# Reading a nanobody's interface with an Acidobacteriota DNA-binding protein

The starting design is a 124-residue nanobody set against a DNA-binding protein from Acidobacteriota, or possibly one domain of it. All structures and binding effects here are computed, not measured, and may be mistaken.

Target sequence: MYMDNHITTEKLAYSIEELATLSTLSAPKIRKDIRNGKLASMKKGSRRIILREEAMRYLSTDDGEKGSDK

Starting nanobody: QVQLVESGGGLVQAGGSLTLSCVASGRTSSIIIMGWFRQAPGKEREFVAAIKLRGGSTNYADSVKGRFTISRDDAKNTVYLQMNSLKPEETAVYYCAALAIVLRGGIPVLQYYWGQGTQVTVSS

Numbering runs sequentially along each chain, without an antibody scheme. The nanobody's CDR3 lies against the target's Thr9, Leu22, Ser23 and Met56, while CDR1 meets its Ser23, Leu59 and Ser60. CDR2 hydrogen-bonds to the target's backbone at Thr24, Tyr58 and Thr61, and reaches its Asp63. Two framework residues, Phe37 and Phe47, rest on the target's Thr24.

Each step mutates one nanobody residue in the current lead, the best design so far, and is compared with that lead.

## CDR3 and CDR2 around the target's last helix

Q: What happens with Pro108→Ser in CDR3?

A: The modelled interaction gets weaker, so proline stays. Its ring lies against the target's Met56, whereas the serine variant cannot be placed reliably. Serine is polar and more flexible, so it may give up both nonpolar contact and loop shape.

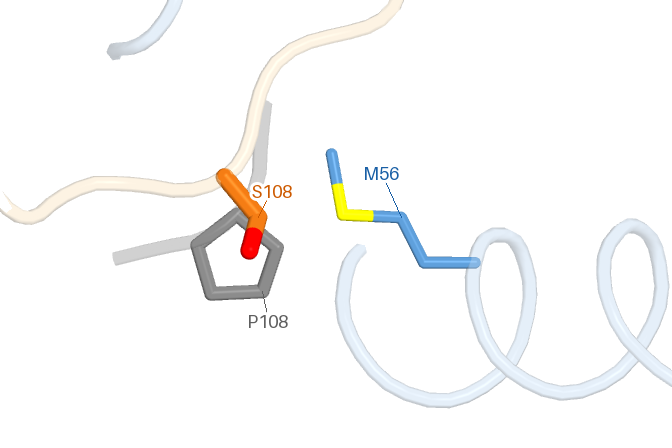
Pro108→Ser near the target's Met56, with the old side chain gray, the new one orange and target residues blue. Only one of the repeated predictions is pictured each time, with dashes for its possible hydrogen bonds; only those that persist from model to model count as bonds in the text.

Q: How does Ser57→Thr in CDR2 fare?

A: It is predicted to be beneficial and becomes the current lead. Threonine keeps serine's hydrogen bond to the target's Asp63 and also touches its Lys29. The added methyl group plausibly supplies contact without sacrificing the hydroxyl.

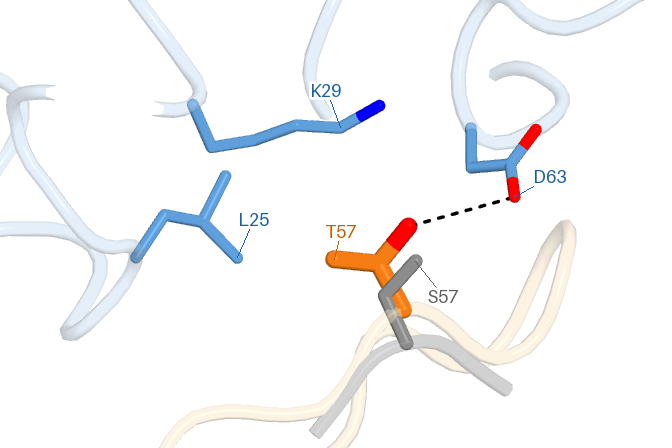
Ser57→Thr with the target's Leu25, Lys29 and Asp63.

Q: What about Lys52→Met, also in CDR2?

A: The design is far less likely to bind, by the model, and is set aside. Lysine leans on the target's Leu59 and hydrogen-bonds to the backbone of its Tyr58 and Thr61. Methionine has similar reach but cannot donate those bonds, which may be why no dependable complex emerges.

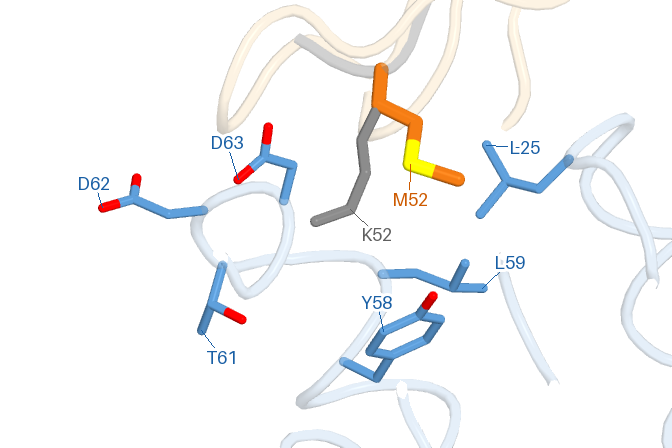
Lys52→Met, overlaid on the earlier pose, with the target's Tyr58, Leu59, Thr61 and Asp63.

## CDR1 between the target's Leu25 and Leu59

Q: What does Ile32→Val do?

A: The modelled interface improves, and Val32 joins Thr57 in the current lead. Valine touches the target's Leu59 and Ser60, just as isoleucine does. Elsewhere, the nanobody's Leu99 picks up the target's Ser23, while Pro108 loses the target's Met56. These shifts do not clearly explain the gain.

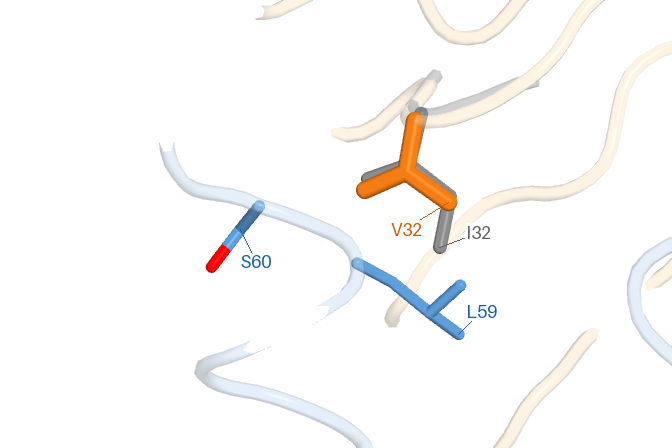
Ile32→Val with the target's Leu59 and Ser60.

Q: And Ile33→Thr, next door?

A: This is predicted to be strongly deleterious, so isoleucine remains. It sits against the target's Ser23 and Leu25, while the threonine variant finds no convincing position. Shortening the side chain and bringing a hydroxyl near the leucine probably spoils a nonpolar fit.

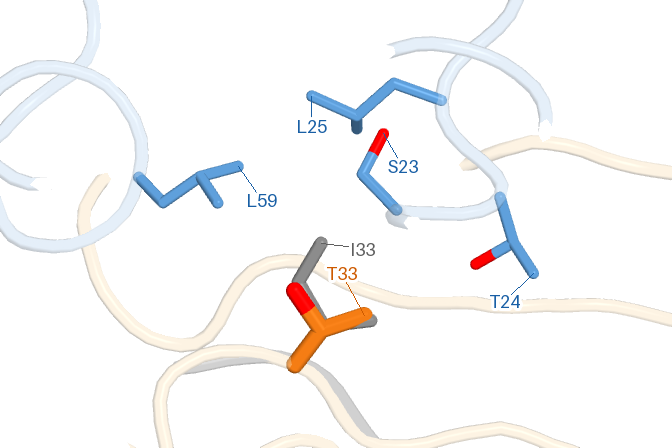
Ile33→Thr, overlaid on the earlier pose, with the target's Ser23, Thr24, Leu25 and Leu59.

## CDR3 beside the target's N-terminal stretch

Q: What follows from Val109→His?

A: The mutation is predicted to be neutral and is not kept. Valine touches the target's Thr9, whereas histidine meets and hydrogen-bonds to its Glu10. The nanobody's Pro108 regains the target's Met56, but Tyr112 and Trp114 lose the target's Met3. The gains and losses may cancel.

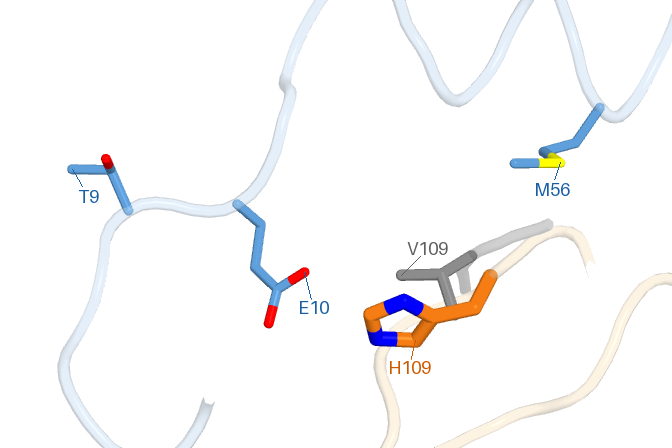
Val109→His with the target's Thr9, Glu10 and Met56.

Q: How does the model respond to Arg104→His?

A: Predicted binding is about the same, and the current lead stands. Arginine has no consistent partner here. Histidine reaches the target's Thr8, while the nanobody's Val109 lets go of neighbouring Thr9, an apparently even trade.

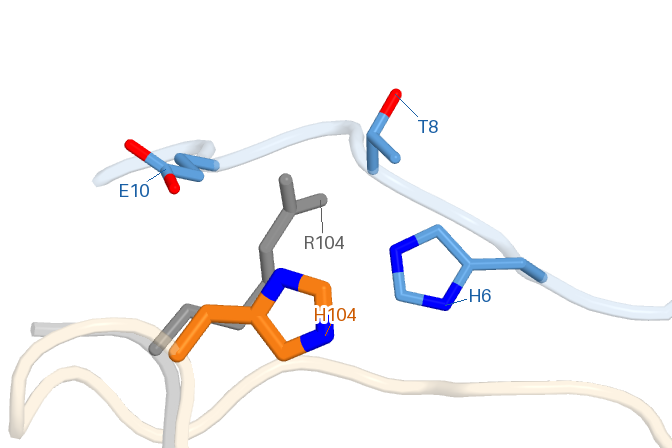
Arg104→His with the target's His6, Thr8 and Glu10.

Q: And to Arg104→Thr?

A: The modelled interaction is essentially unchanged, so arginine stays. Neither residue holds a lasting contact. The target's Met3 swaps the nanobody's Tyr112 for Tyr95, and Val109 again loses the target's Thr9. Position 104 seems to contribute little.

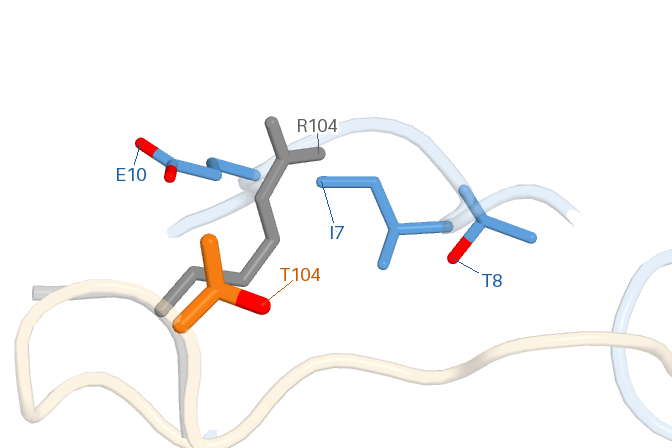
Arg104→Thr with the target's Ile7, Thr8 and Glu10.

## CDR2 along the target's loops

Q: What is the effect of Gly55→Ala?

A: The modelled interface deteriorates sharply, and glycine is retained. It only grazes the target's Asp62 and Asp63, yet the alanine variant has no trustworthy placement. So light a contact explains little. Perhaps the turn needs backbone angles that favor glycine, or lacks room for a methyl group.

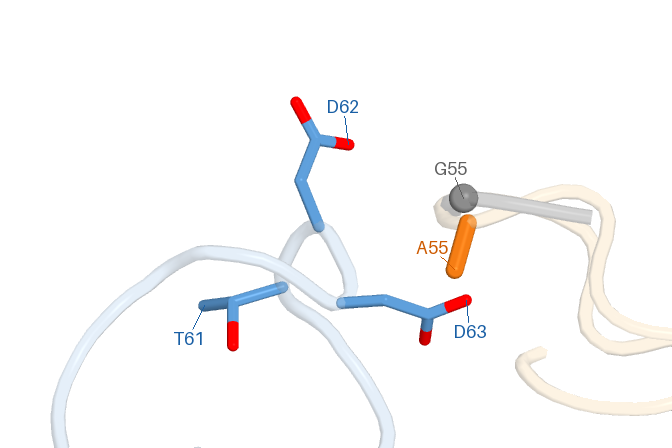
Gly55→Ala, overlaid on the earlier pose, with the target's Thr61, Asp62 and Asp63.

Q: Where does Asn59→Asp lead?

A: The variant is predicted to bind much more weakly and is dropped. Asparagine hydrogen-bonds to the backbone of the target's Thr24 and lies against its Leu25 and Ser26. With aspartate, the model settles on no clear complex. The shapes are alike, so the likely cause is exchanging an amide donor for a negative charge.

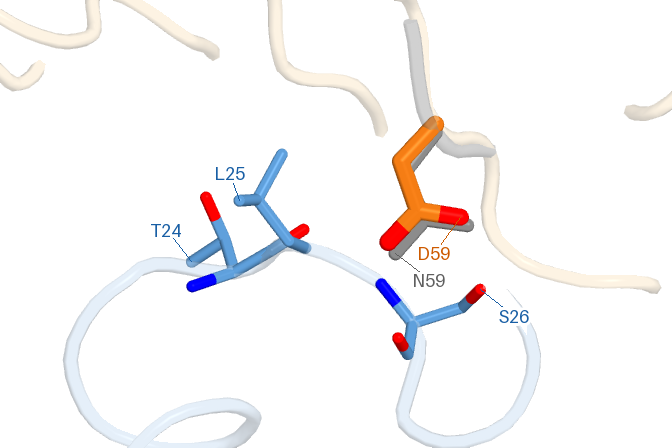
Asn59→Asp, overlaid on the earlier pose, with the target's Thr24, Leu25 and Ser26.

Q: What does Lys52→Met do now that Val32 is present?

A: It is again predicted to be highly deleterious, and lysine stays. In this lead, lysine touches the target's Leu25 and Leu59, bonds to the backbone of its Tyr58 and Thr61, and forms a salt bridge with its Asp63. The methionine variant again lacks a reliable placement, suggesting that the charged tip matters.

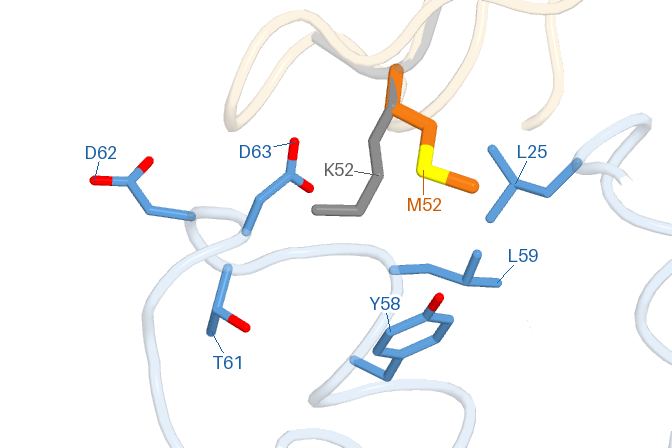
Lys52→Met, overlaid on the earlier pose, with the target's Leu25, Tyr58, Leu59, Thr61 and Asp63.

## CDR3 on the helices and the turn of CDR2

Q: How does Leu110→Tyr in CDR3 turn out?

A: The modelled interaction gets much weaker, so the mutation is discarded. Leucine nestles among the target's Leu22, Met56 and Leu59, whereas the tyrosine variant cannot be positioned with confidence. This nonpolar patch may offer neither room nor a partner for tyrosine's hydroxyl.

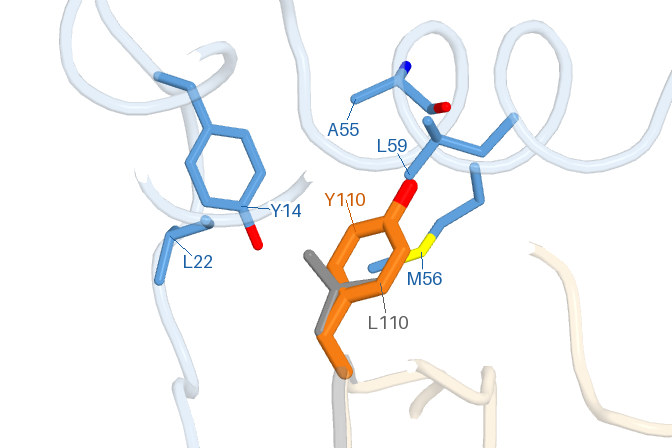
Leu110→Tyr, overlaid on the earlier pose, with the target's Tyr14, Leu22, Ala55, Met56 and Leu59.

Q: What comes of Arg54→Pro in CDR2?

A: The design is about as likely to bind, by the model, and the current lead holds. Proline touches the target's Ser60 and Thr61, as arginine does, so the charge appears dispensable. Elsewhere, the target's Met3 trades the nanobody's Tyr112 for Arg45 and Tyr95, and Leu110 reaches the target's Thr9.

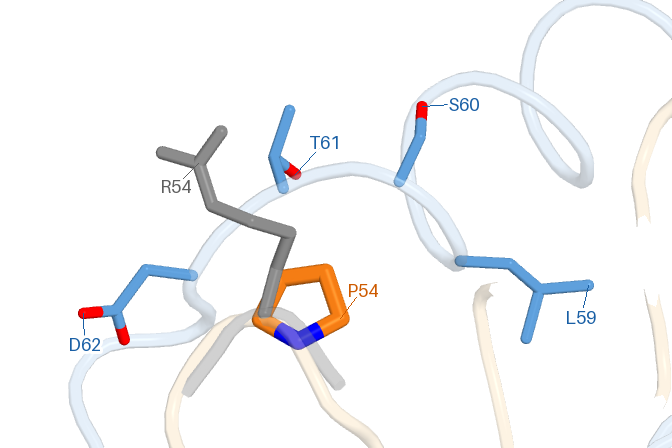
Arg54→Pro with the target's Leu59, Ser60, Thr61 and Asp62.

Q: What happens with Leu99→Phe in CDR3?

A: The variant is far less likely to bind, by the model, so leucine remains. It rests on the target's Ser23, while phenylalanine leaves the complex poorly defined. A broad, rigid ring may not fit this close to the helix.

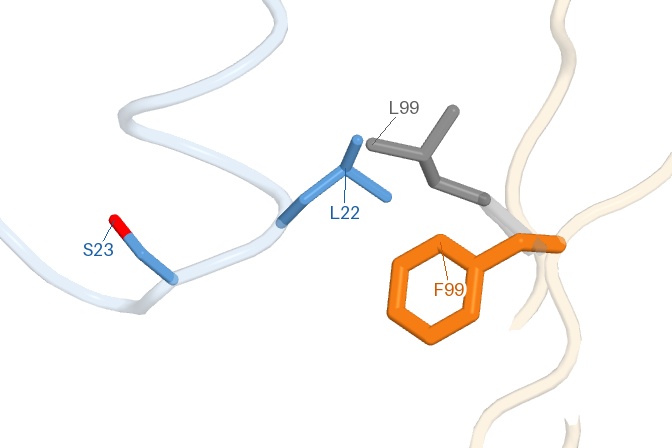
Leu99→Phe with the target's Leu22 and Ser23.

Q: How about Gly56→Ala in CDR2?

A: It is predicted to be neutral and is not carried forward. Glycine has no regular contact, and alanine reaches the target's Lys66, while the nanobody's Tyr112 loses the target's Met3. Unlike position 55, this spot seems to accept a methyl group.

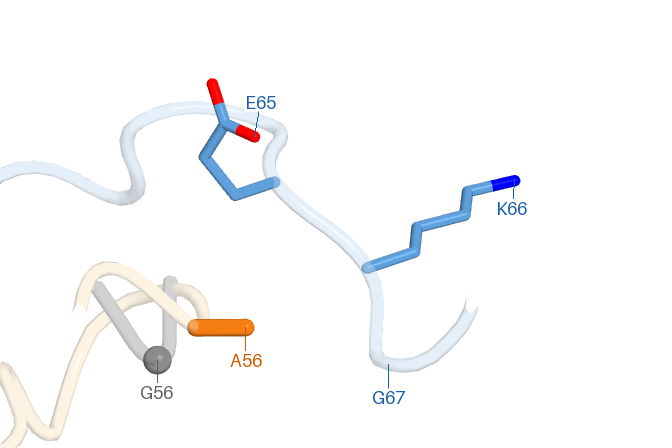
Gly56→Ala with the target's Glu65, Lys66 and Gly67.

Q: What does Pro108→Val do in CDR3?

A: Predicted binding becomes far weaker, and proline stays. In this lead it merely brushes the target's Arg52 and Met56, yet the valine variant has no dependable placement. Since polar serine and nonpolar valine both fare worse, proline's main role is probably to shape the loop.

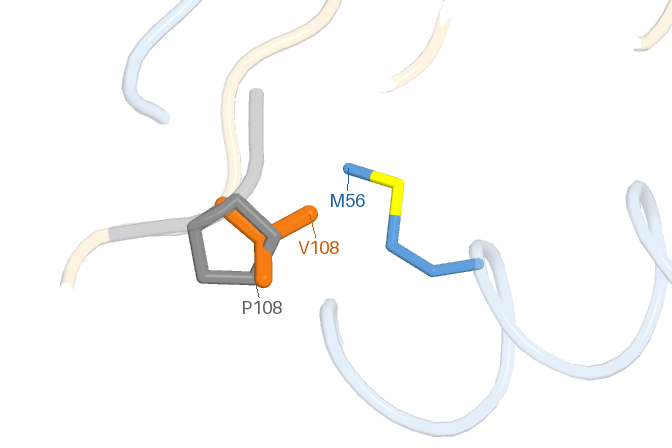
Pro108→Val, overlaid on the earlier pose, with the target's Met56.

Q: What is the result of Leu110→Phe?

A: The design is predicted to bind more tightly and becomes the current lead. Phenylalanine keeps leucine's contacts with the target's Leu22, Met56 and Leu59, and extends to its Thr9, Tyr14 and Ala55. The ring seems to fill the patch better, which points to the hydroxyl as tyrosine's problem.

Nearby, the nanobody's Leu99 shifts from the target's Ser23 to Leu22, and Pro108 regains the target's Met56. The gain comes despite Ile33 losing the target's Ser23 and Thr57 losing its bond to the target's Asp63.

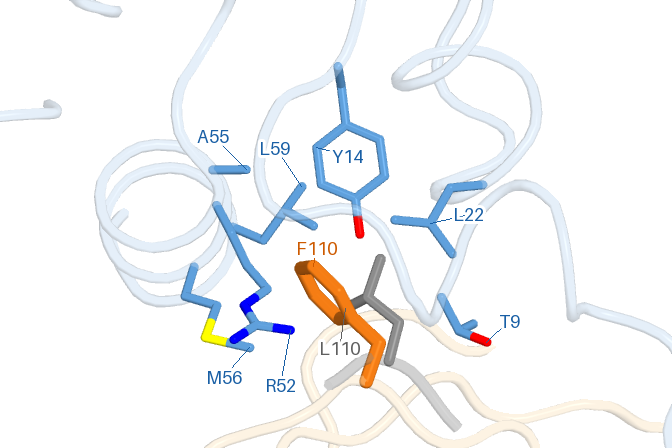
Leu110→Phe with the target's Thr9, Tyr14, Leu22, Ala55, Met56 and Leu59.

Q: How does Arg54→Ala in CDR2 fare?

A: The modelled interface is neither better nor worse, so arginine is kept. Alanine retains contact with the target's Thr61 but not its Ser60, and the nanobody's Arg104 gains a salt bridge with the target's Glu10. As with proline, the long charged side chain seems unnecessary.

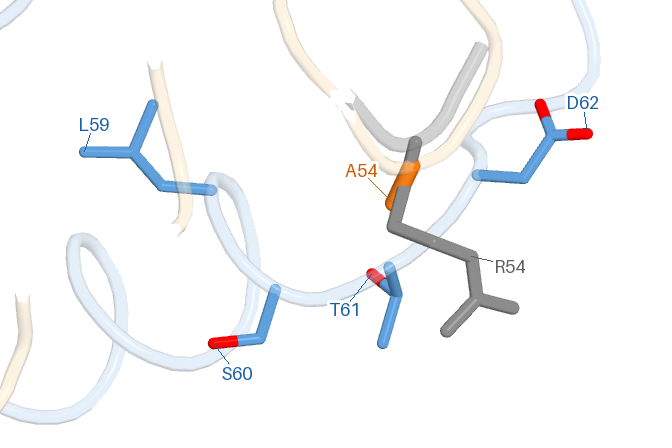
Arg54→Ala with the target's Leu59, Ser60, Thr61 and Asp62.

Q: What does Leu99→Phe do alongside Phe110?

A: The modelled interface deteriorates greatly, and the current lead stands. Leucine now lies against the target's Leu22, and the phenylalanine variant once more yields no convincing complex. The same result in both backgrounds suggests that space here is limited.

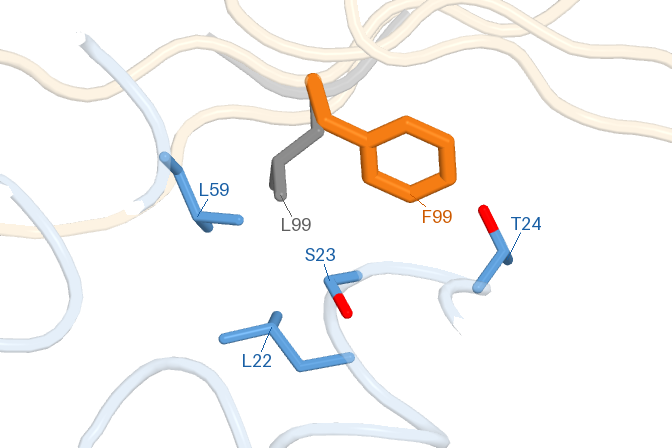
Leu99→Phe, overlaid on the earlier pose, with the target's Leu22, Ser23, Thr24 and Leu59.

## The resulting design

The best design overall carries Ser57→Thr, Ile32→Val and Leu110→Phe. By the model, it is far more likely to bind than the starting nanobody, and its interface is predicted with confidence.

Final nanobody: QVQLVESGGGLVQAGGSLTLSCVASGRTSSIVIMGWFRQAPGKEREFVAAIKLRGGTTNYADSVKGRFTISRDDAKNTVYLQMNSLKPEETAVYYCAALAIVLRGGIPVFQYYWGQGTQVTVSS

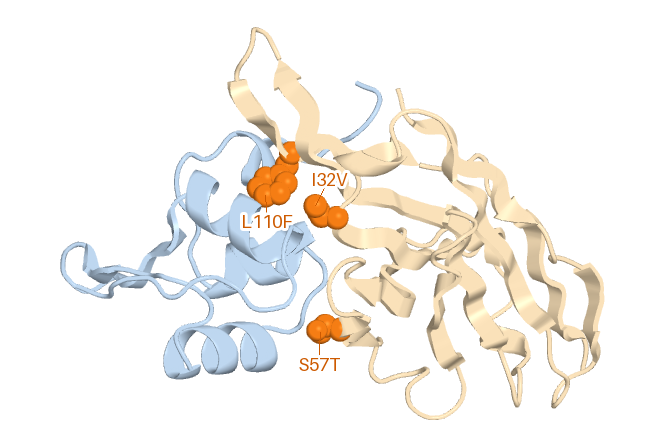
The final complex, with the target pale blue, the nanobody pale orange and the side chains that differ from the start as orange spheres.

## What this target wants from a binder

The predictions favor nonpolar side chains sized to the target's patch around Leu22, Met56 and Leu59. On the nanobody, that means phenylalanine at 110, leucine at 99, and proline at 108 for the loop's shape. In CDR1, they favor valine at 32 against the target's Leu59 and isoleucine at 33 against its Leu25.

They also favor hydrogen-bond donors facing the target's backbone: Lys52 for its Tyr58 and Thr61, and Asn59 for its Thr24. CDR2 does best with glycine at 55 and with threonine at 57, beside the target's Lys29. Nanobody positions 54, 56, 104 and 109 tolerate the substitutions tried, with no predicted gain.

The changes to avoid, by the model, are a hydroxyl at 33 or 110, an aromatic ring at 99, loss of the donor at 52 or 59, and replacement of Gly55 or Pro108, however light their contacts look.